The target is a cupin domain-containing protein from Micromonosporaceae.

Target sequence: MVTRGHTSRPAPAHVIDGPAQFEALAAPSSSSRVEALHVHFEAGSRTRWHTHPRGQLLIVTAGAGWVQSRGRVPERIGAGDVVRIGAGEEHWHGAAAGTAMSHLAIQEHDGHGAADVLEAVTTGDYPRG

Starting nanobody (VHH), numbered sequentially like the target: QVQLQESGGGLVQAGGSLRLSCAASRSISSNFFMNWYRQPPGMQRELVATINRKDFTDYADSVKGRFTISRDRARNTVYLQMNSLKPEDTGVYYCNAFDPLYSPYGGEEYWGQGTQVTVSS

Computed backbone of the complex, before any changes:
Amino acid sequence: MVTRGHTSRPAPAHVIDGPAQFEALAAPSSSSRVEALHVHFEAGSRTRWHTHPRGQLLIVTAGAGWVQSRGRVPERIGAGDVVRIGAGEEHWHGAAAGTAMSHLAIQEHDGHGAADVLEAVTTGDYPRG
Amino acid sequence: QVQLQESGGGLVQAGGSLRLSCAASRSISSNFFMNWYRQPPGMQRELVATINRKDFTDYADSVKGRFTISRDRARNTVYLQMNSLKPEDTGVYYCNAFDPLYSPYGGEEYWGQGTQVTVSS
Repeated sequence: MVTRGHTSRPAPAHVIDGPAQFEALAAPSSSSRVEALHVHFEAGSRTRWHTHPRGQLLIVTAGAGWVQSRGRVPERIGAGDVVRIGAGEEHWHGAAAGTAMSHLAIQEHDGHGAADVLEAVTTGDYPRG
Repeated sequence: QVQLQESGGGLVQAGGSLRLSCAASRSISSNFFMNWYRQPPGMQRELVATINRKDFTDYADSVKGRFTISRDRARNTVYLQMNSLKPEDTGVYYCNAFDPLYSPYGGEEYWGQGTQVTVSS
């Protein structure tokens, strides 16, 4: 089945700090646990720290942003980059301070969900570059 | 569909305490994220406190150390204990439940109708 046109909705504040839009591309079903979203961050917007029980794949489609795993330095990401986040790995991702960013987010549900959300990324921890 | 009902709001003097409750109309999956928001007079609704499915909690800076979110899974109820209340805590407090069946990015949200909290000086 080919689906054209996807409903965009604002990201909830308990998930993403700052303005962002979600486009749901694929939802889990009886035959697949895969979820896929196209996420659009305005400049400065970013997820909270979180984990994925079965990991996550990010594919940057536009703009520039950051990804950071707990205890490591943030890494700059841009269009065409692929980020693999391991199961249970605490991380965050979002747009750069001066540039919007969009990415596909692909994850698998474990029967209970695909993510656990933790605390906000503070202004002090958020890269200015 | 889940219906949420807040209670415990009211008028309280500055420095006082209130405990808000949010009861769900039916059993909520242990996987629901539960949140409290508030809307101060003439302002936008803002996130106050969150508790994820593993009982990790986080708070807005303005309420850290004074407010505590907790949940009673057996009673399908979420609480907000509000201590050392200030006039700026005045507003309508809303319970929010998030079903992460799809993801925290694409899950279903449910909102209560709100309970008024008024803190007088």

All structures and binding outcomes here are computed predictions, with no affinity measurements behind them.

## Mutant 1: Arg53Gly

Q: With the starting nanobody as the reference, what does Arg53Gly in CDR2 do?

A: It is predicted to be deleterious. Arg53 forms a salt bridge with target Asp116 and a hydrogen bond to the backbone of His112. Glycine can supply neither side-chain interaction, which may be why the mutant cannot be placed reliably on the target.

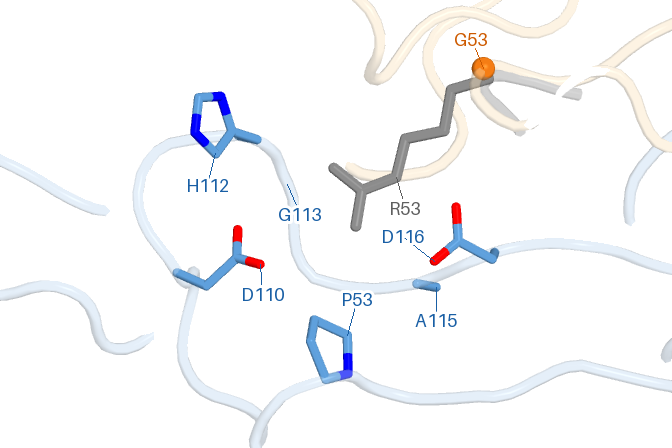
Arg53Gly overlaid on the reference pose near Asp110, His112 and Asp116, with the old side chain gray, the new one orange and target residues blue. Each close-up shows one of several predicted models, with close polar atoms joined by dashes; the description keeps to bonds found in a majority of the models.

## Mutant 2: Arg53Tyr

Q: How does an aromatic ring fare at the same position, in Arg53Tyr?

A: It ranks much worse, again without a trustworthy pose. Tyrosine has bulk and a hydrogen-bond donor but, like glycine, lacks a positive charge to pair with target Asp116. Size alone seems insufficient.

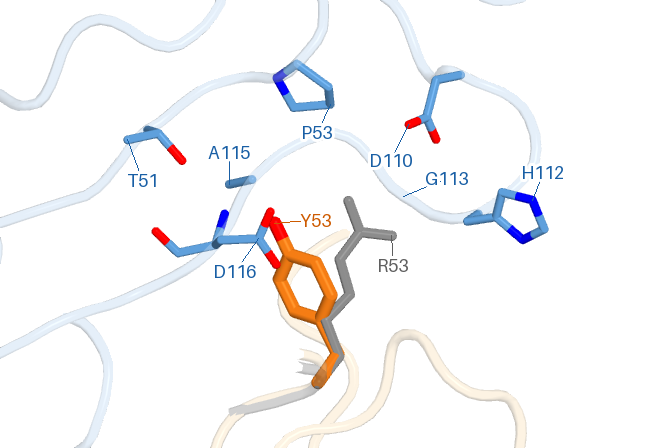
Arg53Tyr overlaid on the reference pose, with target Asp110, His112 and Asp116.

## Mutant 3: Asp58Gln

Q: What follows from Asp58Gln, also in CDR2?

A: A large predicted loss. Asp58 makes a salt bridge with target Arg48, rests against Glu119 and hydrogen-bonds to the Ala120 backbone. Glutamine is longer and uncharged, so it probably cannot maintain this network, and the mutant's placement is uncertain.

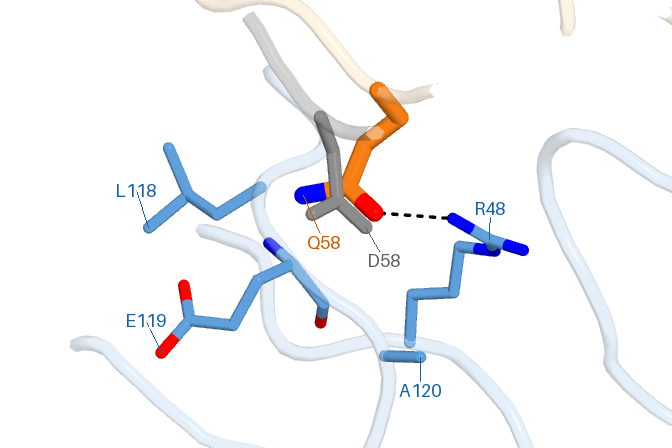
Asp58Gln with target Arg48, Glu119 and Ala120.

## Mutant 4: Leu101Tyr

Q: Does Leu101Tyr in CDR3 alter the outcome?

A: It is predicted to be neutral. Leu101 hydrogen-bonds to target His109 through its own backbone, and tyrosine preserves that bond. The ring also lies against His109, to no evident advantage.

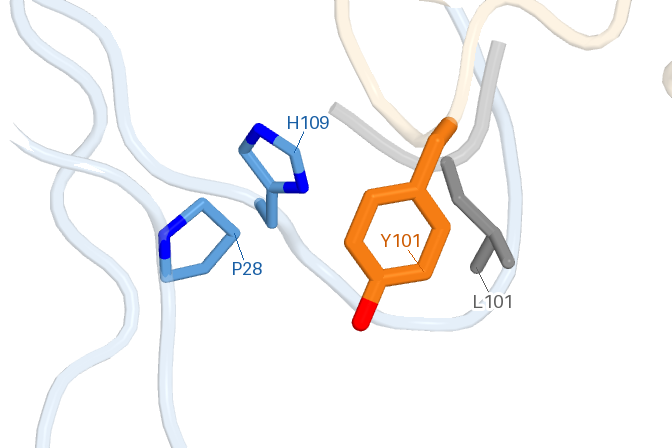
Leu101Tyr with target Pro28 and His109.

## Mutant 5: Phe56Leu

Q: What is the effect of Phe56Leu in CDR2?

A: The modelled interaction gets much weaker. Phe56 lies against target Leu118 and Glu119, whereas the leucine mutant has no dependable pose. A broad, flat ring may cover this stretch of strand in a way a smaller branched chain cannot.

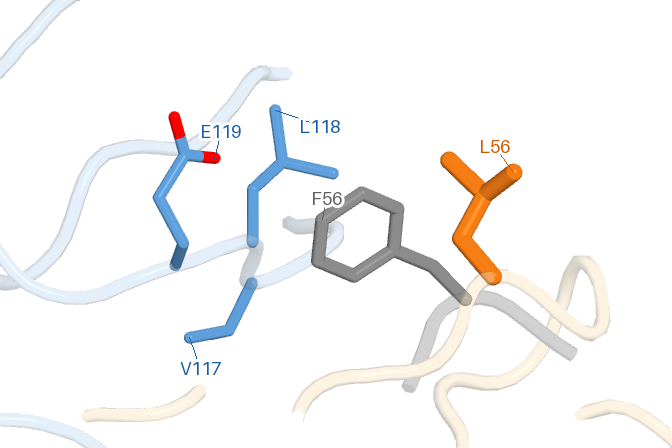
Phe56Leu with target Val117, Leu118 and Glu119.

## Mutant 6: Phe33Leu

Q: How does the same exchange play out in CDR1, as Phe33Leu?

A: It is expected to enhance affinity. Phe33 contacts target Val117, while leucine reaches both Val117 and His14. The branched side chain appears to fit better between them. Phe33Leu is carried forward in the new reference.

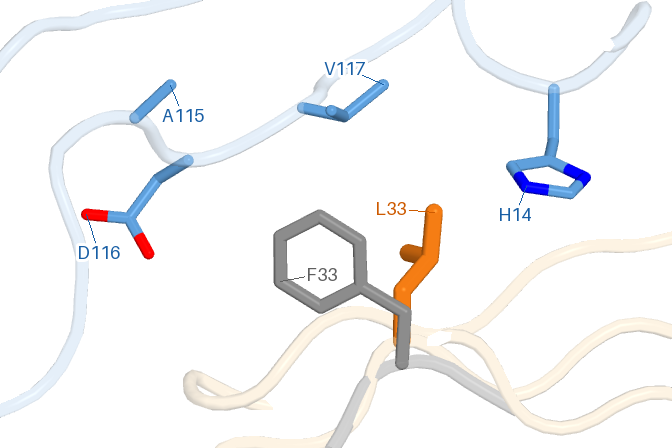
Phe33Leu with target His14 and Val117.

## Mutant 7: Leu101Ser

Q: What happens with a small polar residue in CDR3, Leu101Ser?

A: The ranking is essentially unchanged. Serine keeps the backbone bond to target His109 and touches Gly113. Elsewhere, binder Tyr102 gains a backbone bond to His109, Pro104 trades target Ala115 for His52, and Arg53 loses a salt bridge that the reference makes with Asp110. With leucine, tyrosine and serine all tolerated, position 101 seems to contribute mainly its backbone.

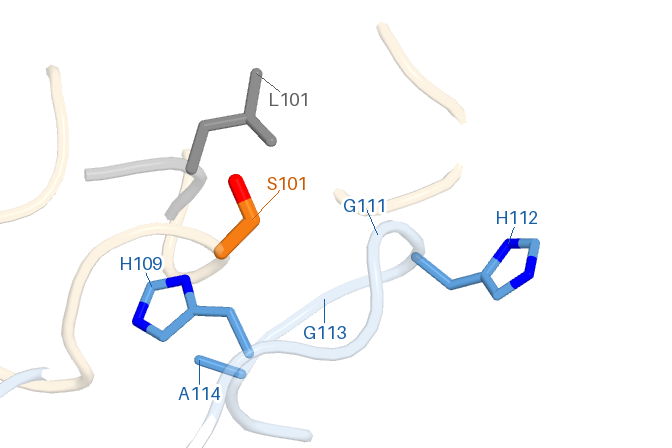
Leu101Ser with target His109 and Gly113.

## Mutant 8: Lys54Arg

Q: How does Lys54Arg in CDR2 compare with the reference?

A: It is predicted to be neutral. Lys54 packs against target Asp116 and forms a salt bridge with it. Arginine loses the packing but retains the bridge, suggesting that either positive side chain serves.

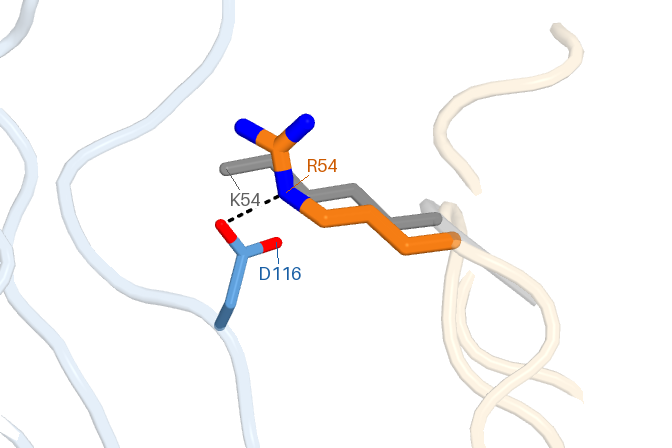
Lys54Arg with target Asp116.

## Mutant 9: Tyr105Asn

Q: What does Tyr105Asn in CDR3 do?

A: Predicted affinity stays about the same. Tyr105 contacts target Val15, Phe22 and Leu37 and hydrogen-bonds to His50 and Gln56. Asparagine makes no lasting target contact, and binder Pro104 also leaves Ala115. The contacts do not explain why this costs so little.

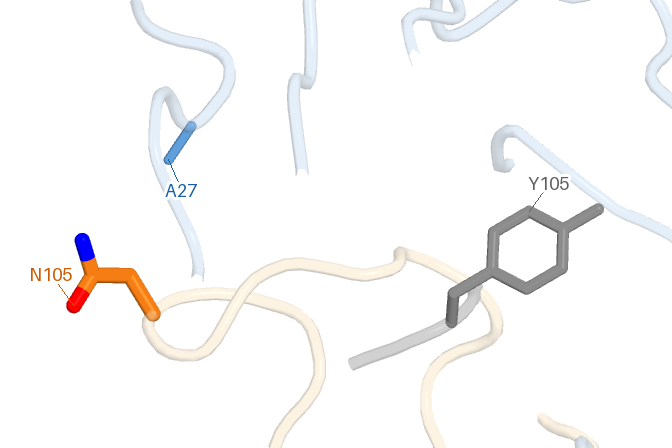
Tyr105Asn near target Ala27, with the reference overlaid on the mutant's pose.

## Mutant 10: Asp58His

Q: What results from Asp58His in CDR2?

A: It is expected to reduce affinity sharply, and no reliable complex emerges. Like glutamine, histidine is larger than aspartate and lacks its negative charge. The pairing with target Arg48 and the bond to the Ala120 backbone probably depend on a compact carboxylate.

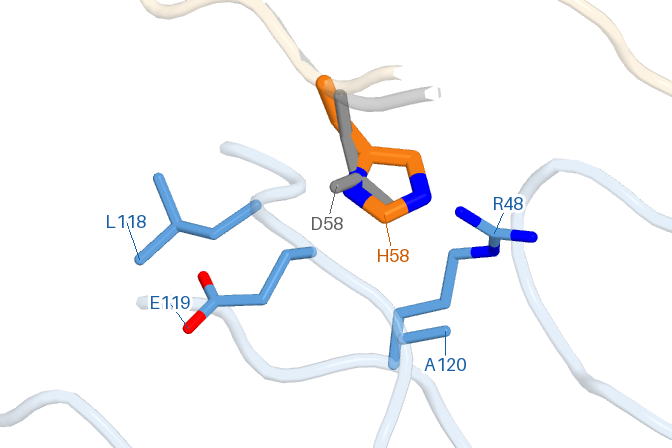
Asp58His with target Arg48, Glu119 and Ala120.

## Mutant 11: Asn52Met

Q: Where does Asn52Met in CDR2 rank?

A: Far worse than the reference, with an uncertain pose. Asn52 hydrogen-bonds to the backbone of target Val117. Methionine is longer and largely nonpolar, so it may both crowd the strand and leave a backbone group without its partner.

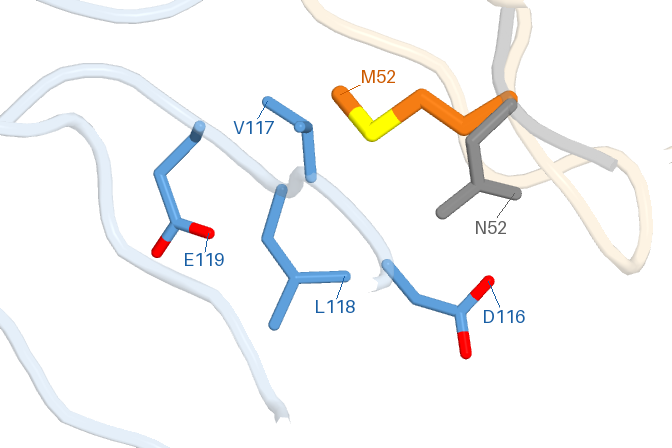
Asn52Met overlaid on the reference pose, with target Asp116, Val117 and Leu118.

## Mutant 12: Phe98Tyr

Q: What comes of adding a hydroxyl in CDR3 with Phe98Tyr?

A: A predicted gain. Both rings sit against target His14 and Val15, and no new hydrogen bond appears at this position. Binder Tyr105 picks up target Ala24, while the Arg53 bridge to Asp110 and the Pro104 contact with Ala115 disappear. These shifts do not clearly account for the result. Phe98Tyr joins Phe33Leu in the reference.

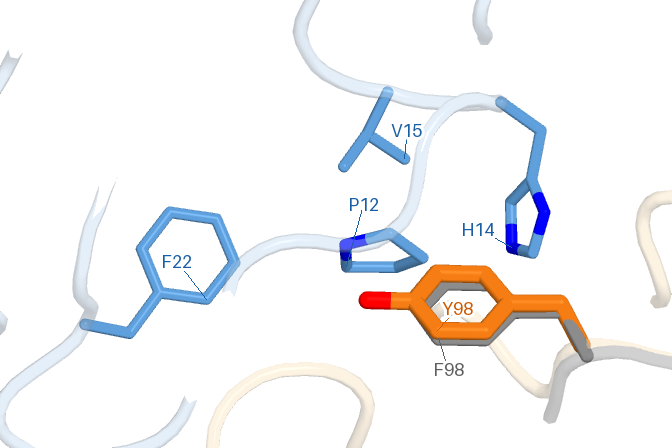
Phe98Tyr with target Pro12, His14, Val15 and Phe22.

## Mutant 13: Asp58Gln

Q: How does Asp58Gln behave now that the reference carries Leu33 and Tyr98?

A: It is again predicted to be strongly deleterious, with no convincing pose. Asp58 still engages target Arg48, Glu119 and Ala120 in the reference, and the mutations elsewhere apparently cannot compensate for its loss.

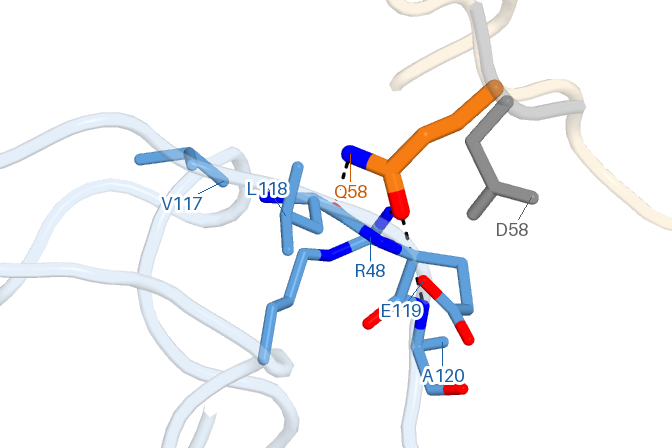
Asp58Gln with target Arg48, Leu118, Glu119 and Ala120.

## Mutant 14: Gly106Val

Q: What does introducing a side chain with Gly106Val do to CDR3?

A: The modelled interaction gets weaker. Gly106 has no persistent target contact, whereas valine touches target Leu37. That added contact does not explain the loss. The loop may need glycine's backbone freedom, which a beta-branched residue restricts.

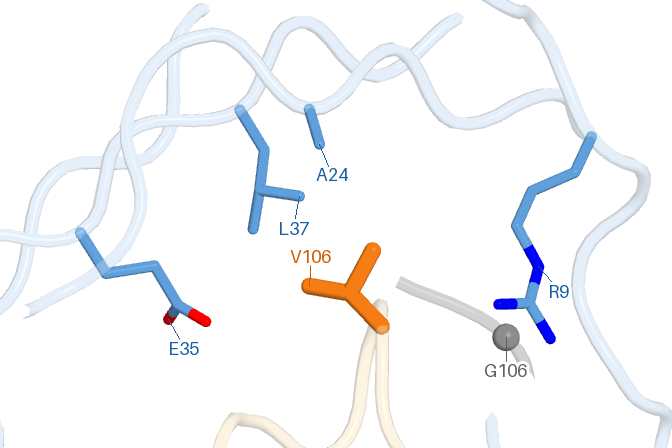
Gly106Val near target Glu35 and Leu37, with the reference overlaid on the mutant's pose.

## Mutant 15: Asn96Leu

Q: How does Asn96Leu, at the base of CDR3, fare?

A: It ranks worse. Asn96 only grazes target His14, while leucine packs against it. Closer contact brings no predicted benefit, perhaps because a small polar amide better suits the surroundings of this histidine.

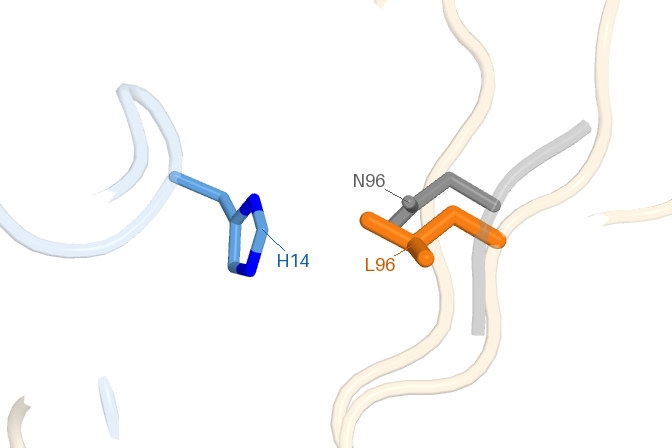
Asn96Leu with target His14.

## Mutant 16: Pro104Leu

Q: What is the outcome of Pro104Leu in CDR3?

A: It is predicted to be highly beneficial. Pro104 only brushes target Arg9, Phe22, Ala24, Glu35 and Leu37. The pose shifts in the mutant, and leucine settles against a different patch: Thr47, His50 and Ala115.

Binder Pro100 now packs against target Ala115, Leu101 forms a backbone-to-backbone hydrogen bond with Ala115, and the Tyr102 backbone bonds to target His52. Binder Leu47 loses its contact with Ala13, and Tyr105 leaves Ala24. Removing proline's constraint plausibly lets the loop reseat while leucine supplies a hydrophobic anchor, though the two effects cannot be separated. Pro104Leu is retained.

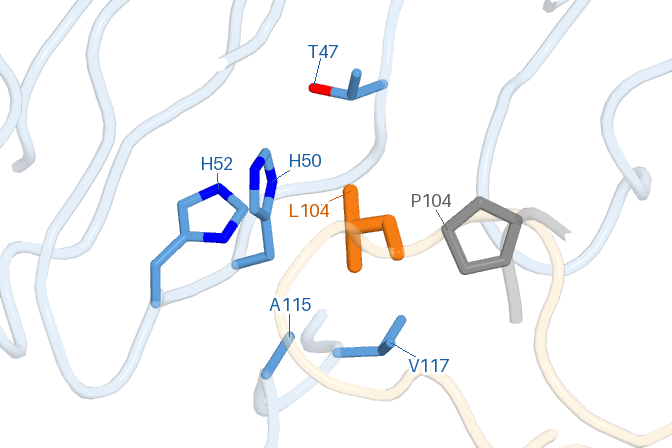
Pro104Leu near target Thr47, His50 and Ala115, with the reference overlaid on the mutant's pose.

## The resulting design

The best design combines Phe33Leu, Phe98Tyr and Pro104Leu. It ranks far better than the starting nanobody, and its interface is predicted with confidence.

Final sequence: QVQLQESGGGLVQAGGSLRLSCAASRSISSNFLMNWYRQPPGMQRELVATINRKDFTDYADSVKGRFTISRDRARNTVYLQMNSLKPEDTGVYYCNAYDPLYSLYGGEEYWGQGTQVTVSS

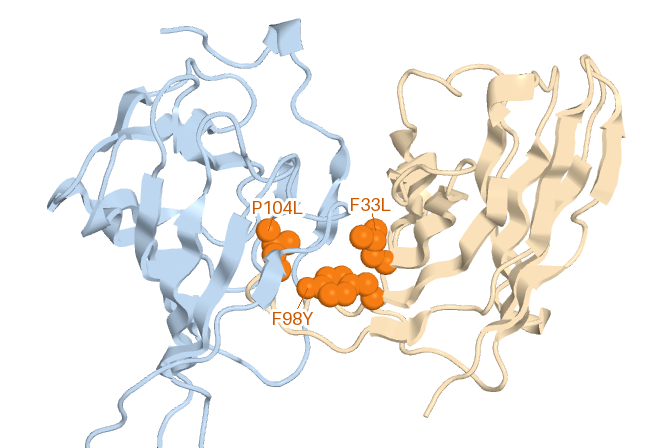
The whole final complex, with the target pale blue, the binder pale orange and the mutated side chains as orange spheres.

## What the target wants

The predictions favor conserving CDR2's chemistry along target residues 116 to 120. That means positive side chains at binder positions 53 and 54 facing Asp116, with lysine or arginine accepted at 54. It also means Asn52 for the Val117 backbone, an aromatic ring at 56 over Leu118 and Glu119, and Asp58 opposite Arg48.

Around target His14, they favor leucine at binder position 33, tyrosine at 98 and asparagine at 96. In the CDR3 loop, they favor leucine at 104 against Thr47, His50 and Ala115, and glycine at 106. Binder Tyr102 makes extensive contacts with target residues 109 to 113 in the final model, but its importance is untested. Position 101 and Tyr105 tolerate the substitutions tried, although only before the pose shifts.

The changes to avoid, on these predictions, are removing the charge at 53 or 58, methionine at 52 and leucine at 56. Hydrophobic bulk at 96 or 106 is also disfavored, even though it adds contact with the target.